The binder covered a surface of a bacterial HpcH/HpaI aldolase/citrate lyase domain-containing protein where several helix ends meet short loops. Charged side chains and exposed backbone made up much of this patch. The binder, a 70-residue helical miniprotein, lay across it with its N-terminal loop and first two helices. All structures here were modelled, so every effect on binding is a prediction and not a measurement.

Target sequence: MTQTPNNKVHISRSQILARQREYSINQLKKTIDEGGVGVIANGPNNSDICDLLGHVGFDAAFIDFEHGGVSWAELADITRACELWGMASVVRVNRLDEAQILRTLDQGASAVMIPHVITVEDAQTAAQACKYPPNGNRGVAGGRRAYGVDNYFQKADEQVHCIALIEDFEAIDNLPELTKVDGIDVFYVAPSDMAASMGHTGNPNHPDVQEAIERAIKLVIDGGSVAGTLTNDSNLDKFLAMGVRCVGVPWQLWLQSSAEKFIDRTRSC

Starting binder: MIKPTPQSARRKAVRLSNLMKKYGELDPAKEANLRELYERFLARYGGFLDDPQVREVAERMRRALEAAAR

Predicted starting complex, target first:
Amino acid sequence: MTQTPNNKVHISRSQILARQREYSINQLKKTIDEGGVGVIANGPNNSDICDLLGHVGFDAAFIDFEHGGVSWAELADITRACELWGMASVVRVNRLDEAQILRTLDQGASAVMIPHVITVEDAQTAAQACKYPPNGNRGVAGGRRAYGVDNYFQKADEQVHCIALIEDFEAIDNLPELTKVDGIDVFYVAPSDMAASMGHTGNPNHPDVQEAIERAIKLVIDGGSVAGTLTNDSNLDKFLAMGVRCVGVPWQLWLQSSAEKFIDRTRSC
Amino acid sequence: MIKPTPQSARRKAVRLSNLMKKYGELDPAKEANLRELYERFLARYGGFLDDPQVREVAERMRRALEAAAR
């Protein structure tokens, strides 16, 4: 009988390779599918902030490649931090671009957010880019999400969200037809670019812009789709009462308000 | 153009079921819209009622609409 000294050896690579895991759940999808309200923390730009936000219990972190400073080199680290806490990562790409969508998903994003969706063709292109054949045309490659996962392609297609930004005034009348497109998981009405598209740049609180936002949300819900929008402490109850089930919130607002109160206390002395 | 699949049918059914739960009690305008959405769901995805998950959610939607009619 010959034996190698098992007790003194390092864990073999074959033991590591035999390890199985489940596809990481998209918590935003899970919360929405259970009839809850998905809560997205807007504005984190690194994995350390995502660790904090994941501990707090957000369903997702919003990572912005359109306007943010996050690099491709950082994205996988950010999505790992999200996964550690069971928090989804929602990544906004620069434009409707199948190559950017593919790369974003391959770096481990739970969802892609597609800016400036206007036409049915836009929505169809976005939805198809998020799914593997035959459900779409996402390019096939193994990535870190696939390691040790049985039925990875089917699981990825089940879990990945495609989120369409409705941020152009001209898109609103298309929503009855847009909501019929298979593969869009959330229609997210974005107030800042909506305001800009209406000639009210920097003023999303303009009455005409608010009316357009509310009309867009109503059309999404009447179309049988999940509506999302950016919220704050003062307007959350309104949008929830309208039936919004996906809300973004800038986490920095709470830091600002709390820090200002603390600073003010030092100045009254 | 994306064709309906059992997976897409399950996703749509869950979303509509959640919408119907939100409006629980009868509101004639909301009931009519929800009934139209249910009928459109059956027209596009009714071929997948052999899938147990699709059938279960479709039955929940049907019951919710019947309860609203009481």

Each step altered the baseline, meaning the best design up to that point. Substitutions always refer to the binder.

The first step was I2R, in the N-terminal loop, where the isoleucine had rested against the target's A127, Q128 and D182. The design ranked far worse, and the starting sequence remained the baseline. No reliable bound arrangement emerged, so there were no new contacts to inspect. Arginine may have been too long for the site, or its charge unwelcome near the target's K131.

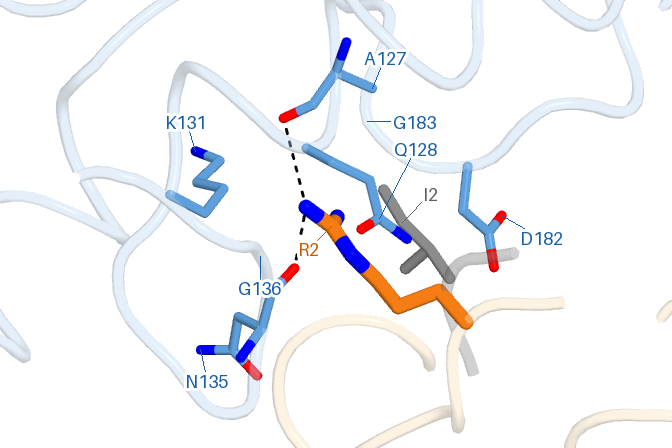
I2R near target A127, Q128, K131 and D182, with the old side chain in gray, the new one in orange and target residues in blue. Only one of the repeated predictions is pictured each time, with dashes for its possible hydrogen bonds; a bond that most other predictions lack is treated as absent in the text.

N33H changed a helix 2 asparagine that hydrogen-bonded to the backbone of target D222. It was predicted to be severely damaging and was dropped. The binder could not be placed with confidence. Backbone hydrogen bonds need close geometric matching, which a rigid histidine ring perhaps could not supply.

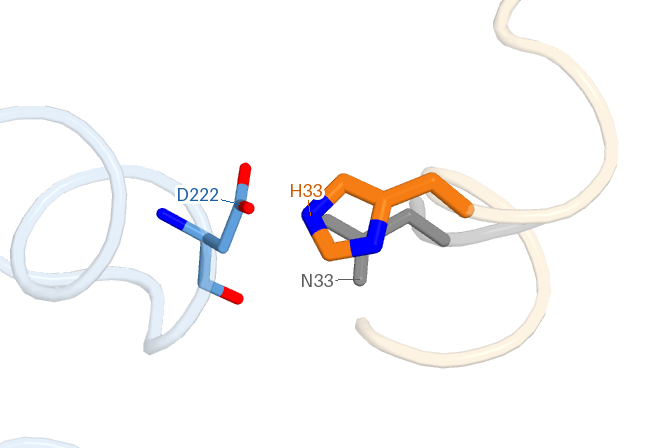
N33H beside target D222.

Next came K22R in helix 1, where the lysine sat near the like-charged R245 of the target. The modelled interaction got much stronger, and this design became the baseline. R22 still faced a positive charge but now also packed against R245. The flat guanidinium groups of arginines can stack despite their charges, which may explain the gain.

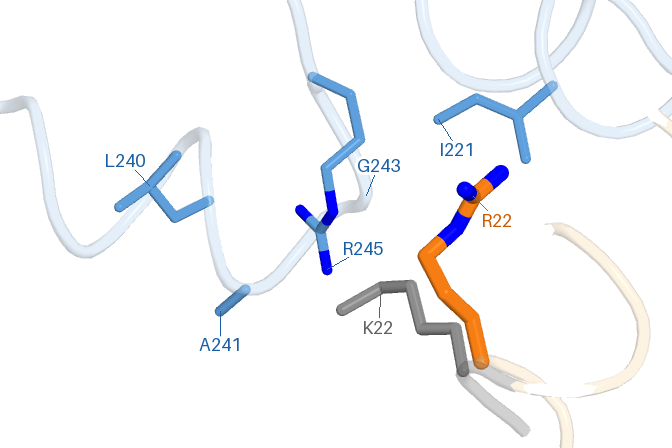
K22R with target I221, A241, G243 and R245.

R11F and R22Y were then tried together in helix 1. R11 lay near target K131, hydrogen-bonded to the backbone of D157, E158 and V160, and formed a salt bridge with D185, while R22 leaned on R245. The pair was predicted to weaken binding and was not kept. F11 touched target D33, and Y22 touched G243. Trading polar bonds for ring contacts probably cost something, though the two effects could not be separated.

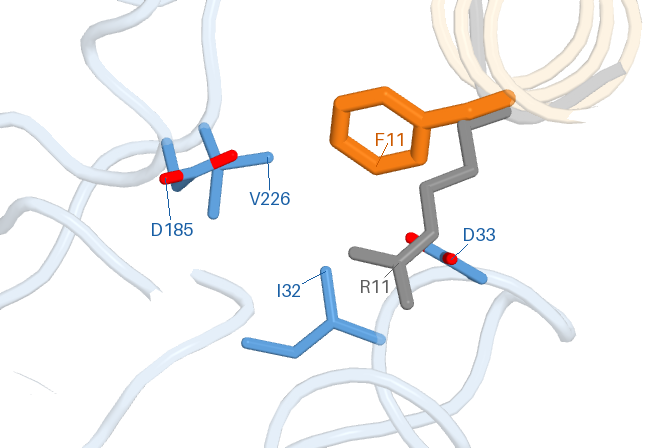
R11F near target I32, D33, D185 and V226, with the old binder laid onto the new pose.

Another helix 1 step combined K12L with N18I. K12 only grazed target T179 and the G223–S225 stretch, whereas N18 hydrogen-bonded to the backbone of I32 and D33. The variant ranked far worse and was discarded. Its position on the target was uncertain. Isoleucine has no side-chain group to replace those hydrogen bonds, but the leucine could also have been responsible.

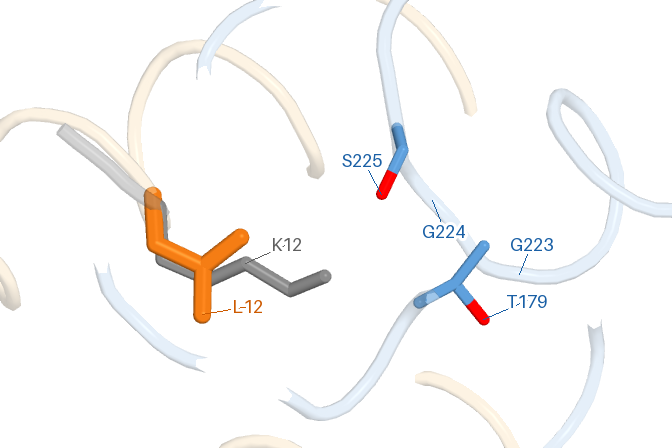
K12L near target T179, G223, G224 and S225, with the variant laid onto the earlier design's pose.

R15F replaced a helix 1 arginine that hydrogen-bonded to the backbone of target I184, packed against D185 and V226, and formed a salt bridge with D185. The modelled interaction became much weaker, so the baseline stood. F15 lay against G224, S225 and V226, and the binder shifted, pulling its I2 off Q128 and its R11 off the D157 backbone. A bulky ring unable to hydrogen-bond seemed a poor match for this polar spot.

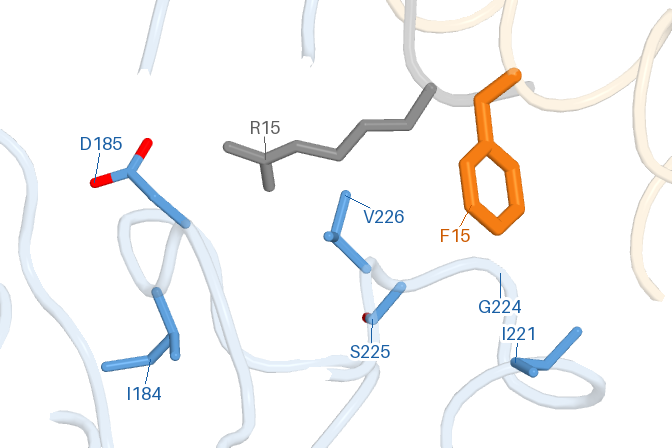
R15F among target I184, D185, G224, S225 and V226.

The following step paired L19I with R22E. L19 in helix 1 made only glancing contact with target I221 and G224, and R22 rested on R245. The pair was predicted to be tolerated, without a gain, and was not adopted. I19 packed against I221 and G224, while E22 touched G243 and formed a salt bridge with R245. The binder also shifted, moving its R11 from the D157 backbone toward K29 and D33, so gains and losses may have cancelled.

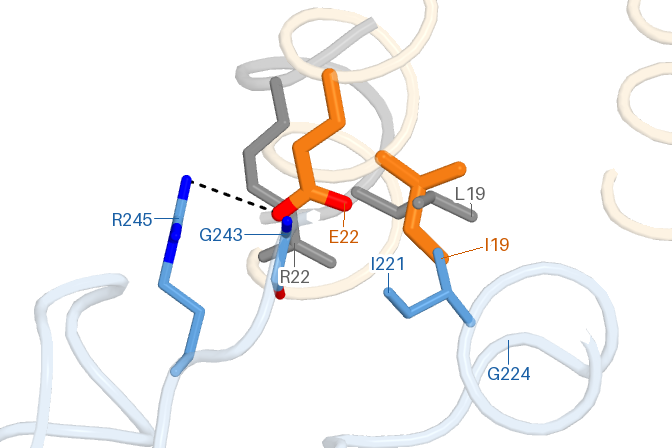
R22E and L19I with target I221, G224, G243 and R245.

P4H and N18G altered a loop proline that brushed target D182 and the asparagine bonded to the I32 and D33 backbone. Together they were predicted to weaken binding greatly, and neither was retained. No dependable complex was obtained. Glycine removes the bonding side chain and tends to loosen helices. Both variants lacking N18 fared badly, which implicated that position, although each carried a second substitution.

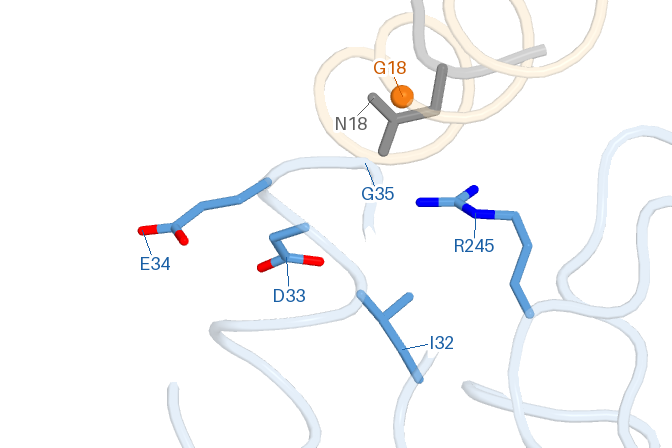
N18G near target I32, D33, E34 and G35.

K12L was then combined with R22W, changing the lysine that skimmed T179 and G223–S225 and the arginine lying against R245. This design ranked far below the baseline and was set aside. Again, the binder had no trustworthy placement. Tryptophan may have been too bulky, but K12L had now appeared in two large losses, so even a lightly touching lysine might have mattered.

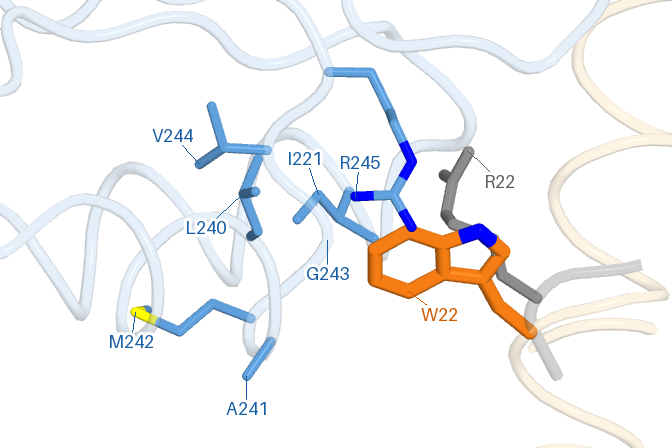
R22W near target I221, M242, G243 and R245, with the variant laid onto the earlier design's pose.

R11H was made alone, at the arginine that reached target D185 and the backbone of D157, E158 and V160. It was predicted to be damaging and was not carried forward. H11 packed against K29 and E158, and the binder's L16 and Y23 gained contacts with G224 and I221, respectively. Like phenylalanine, histidine is shorter than arginine and usually uncharged, so it probably served this largely acidic neighbourhood less well.

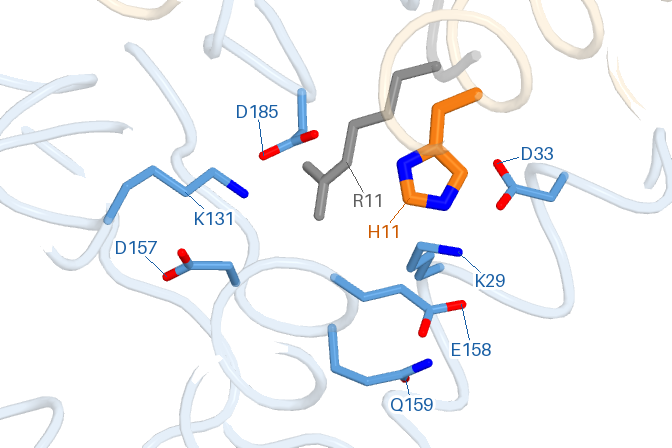
R11H among target K29, D33, D157, E158 and D185.

K30Q in helix 2 and A69G in helix 3 changed residues with no consistent contact with the target. The pair was predicted to strengthen binding and entered the baseline. Neither new residue engaged the target steadily, so the contacts did not explain the gain, and neither substitution could be credited alone.

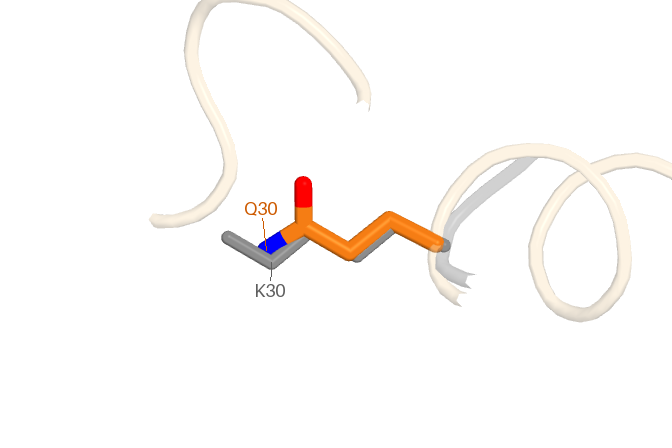
K30Q, with no target residue close enough to be drawn.

I2T shortened the loop residue that now packed against target A127 and Q128. The ranking was essentially unchanged, and isoleucine stayed. T2 only skimmed Q128 and D182, while the binder's Q7 gained a hydrogen bond to the D157 backbone. Taken with I2R, this suggested that the site accepted lighter packing more readily than a long, positive side chain.

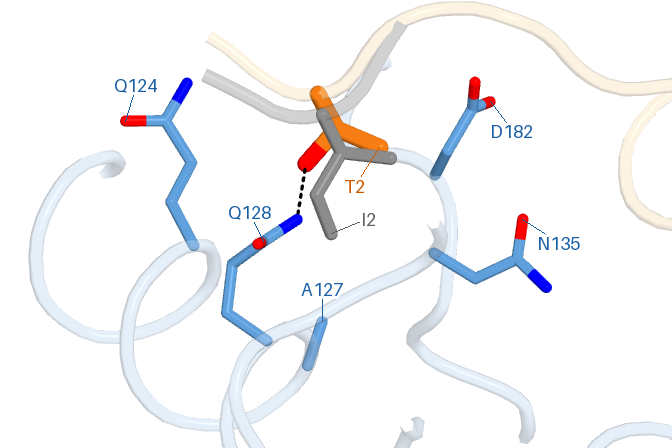
I2T near target A127, Q128, N135 and D182.

Q7R and R40D came as a pair. Q7 in helix 1 lay against target D157 and E158, and R40 in helix 2 against K180. The modelled interaction got weaker, leaving the baseline in place. R7 touched E158 and D40 hardly reached K180, with neither forming the salt bridge its charge might suggest. The binder's K12 gained a hydrogen bond to the G223 backbone, but its R11 lost the one to V160 and its R22 left R245. Those losses may have outweighed the gain.

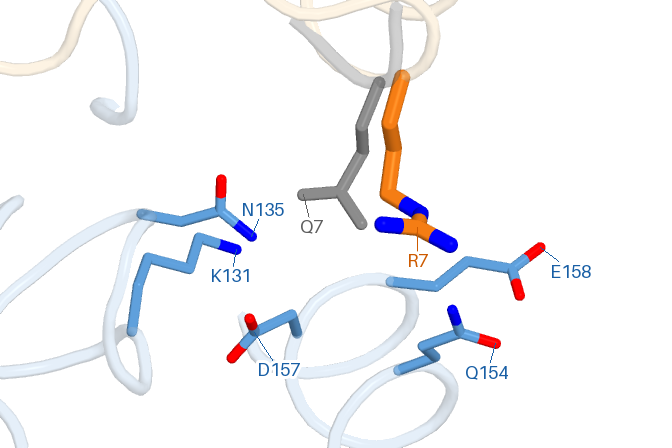
Q7R near target K131, D157 and E158.

Q7E put a negative charge on the same position beside target D157 and E158. It was predicted to be neutral and was not taken up. E7 formed a salt bridge with K131 in place of the earlier packing. Exposed salt bridges often add little because water competes for both charges, and the acidic neighbours may have offset this one.

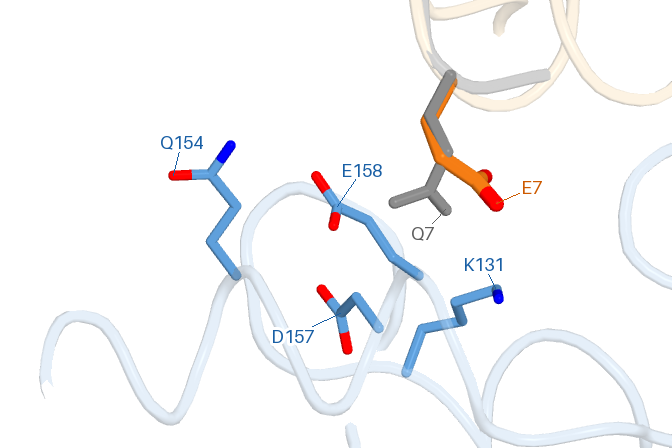
Q7E with target K131, D157 and E158.

R15N and K21E were introduced together in helix 1. R15 engaged target I184, D185 and V226, while K21 had no lasting contact. The combination was predicted to be advantageous and became the baseline. N15 hydrogen-bonded to the G224 backbone and to R245, and E21 stayed off the interface. The binder shifted: its K3 backbone bonded to N135, its I2 left Q128, and its R11 moved from K131 and D157 toward K29 and D33. Unlike phenylalanine, asparagine could find new polar partners, which plausibly helped, though K21E may have contributed. The D185 salt bridge from position 15 was evidently dispensable.

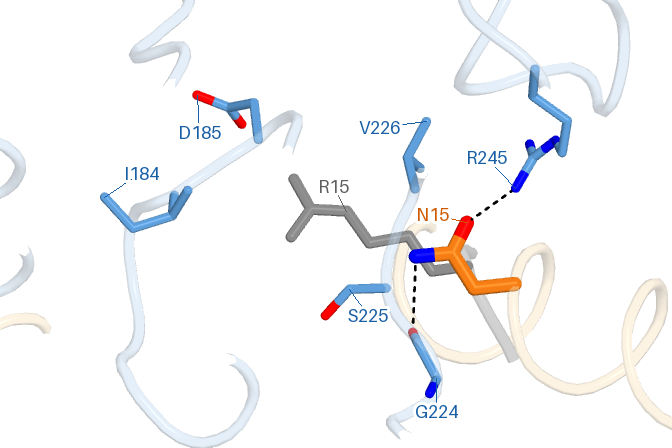
R15N with target D185, G224, V226 and R245.

K3R and R22E were applied to this new arrangement. K3 bonded to target N135 through its own backbone, and R22 now hydrogen-bonded to the A241 backbone and packed against M242 and G243. The design ranked worse and was not kept. R3 preserved the backbone bond, but E22 retained only the G243 contact, without the R245 salt bridge seen earlier. Glutamate cannot donate a hydrogen bond to a backbone carbonyl, making R22E the likelier cause, although it was not isolated.

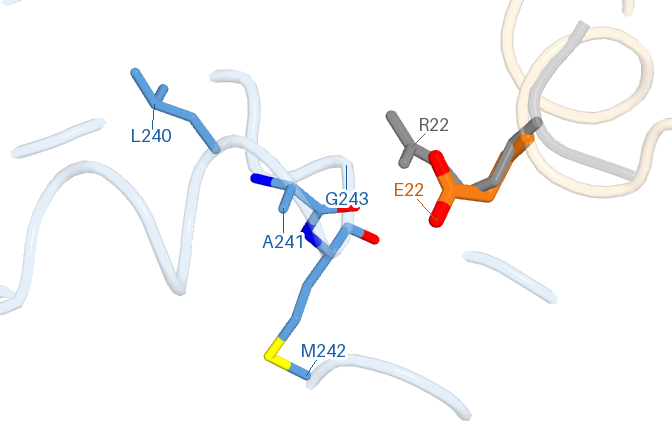
R22E near target L240, A241, M242 and G243.

I2S was paired with R22Q. I2 nestled against target A127, K131, N135 and D182, while R22 held the A241–G243 turn. Predicted binding stayed about level, and the baseline was retained. S2 just brushed Q128 and D182, and Q22 lightly touched I221, M242 and G243. The binder shifted, losing the K3 bond to N135 and the R11 contact with D33. New hydrogen bonds from its Q7 to the D157 backbone and its S8 to D182 may have compensated.

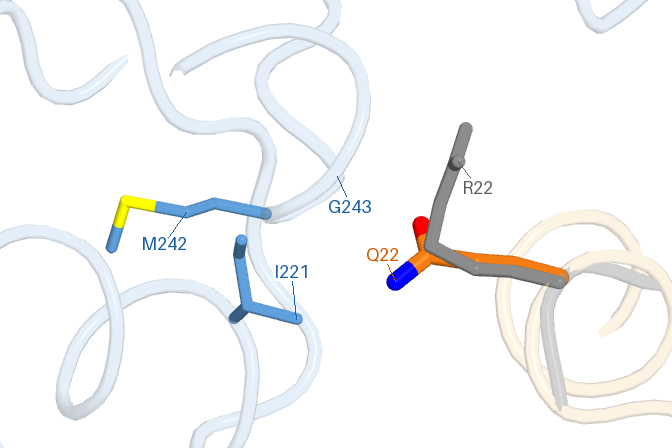
R22Q near target I221, M242 and G243, with the old binder laid onto the new pose.

The best design overall carried R15N, K21E, K22R, K30Q and A69G. It ranked far better than the start, and its interface was predicted with confidence.

Final binder: MIKPTPQSARRKAVNLSNLMERYGELDPAQEANLRELYERFLARYGGFLDDPQVREVAERMRRALEAAGR

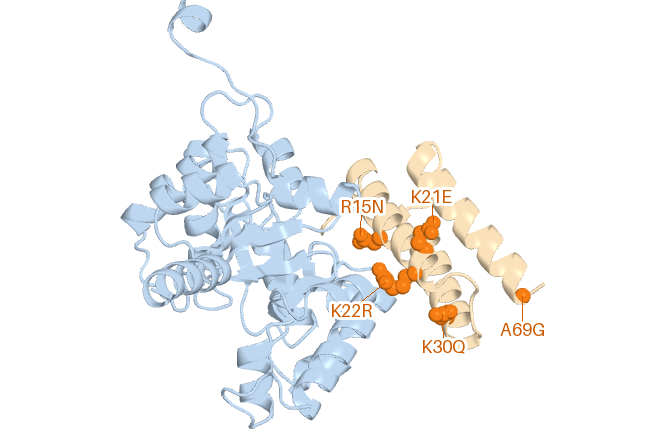
The whole final complex, with the target in pale blue, the binder in pale orange and the side chains that differ from the start as orange spheres.

The predictions favored a binder that met this target's exposed backbone with hydrogen-bonding side chains. The target's I221–G224 stretch carried much of the final interface: binder K12 and N15 bonded to G224, Y23 and N33 bonded to D222, and the nonpolar L19 and L37 packed against I221 and G223. Around it, binder R22 held A241–G243, R11 lay on D33, E36 and R44 formed salt bridges with K180 and D182, and I2 packed by A127.

The clearest preferences were arginine over lysine at binder position 22, arginine over histidine at 11, asparagine over histidine at 33, and a polar side chain over phenylalanine at 15. Position 2 accepted isoleucine or a small polar residue, but not arginine. Evidence for keeping K12 and N18 came only from paired substitutions, and N18 was not among the final contacts. Overall, the predictions argued against placing rings or nonpolar groups at the hydrogen-bonding positions, and a new salt bridge was no guarantee of a better ranking.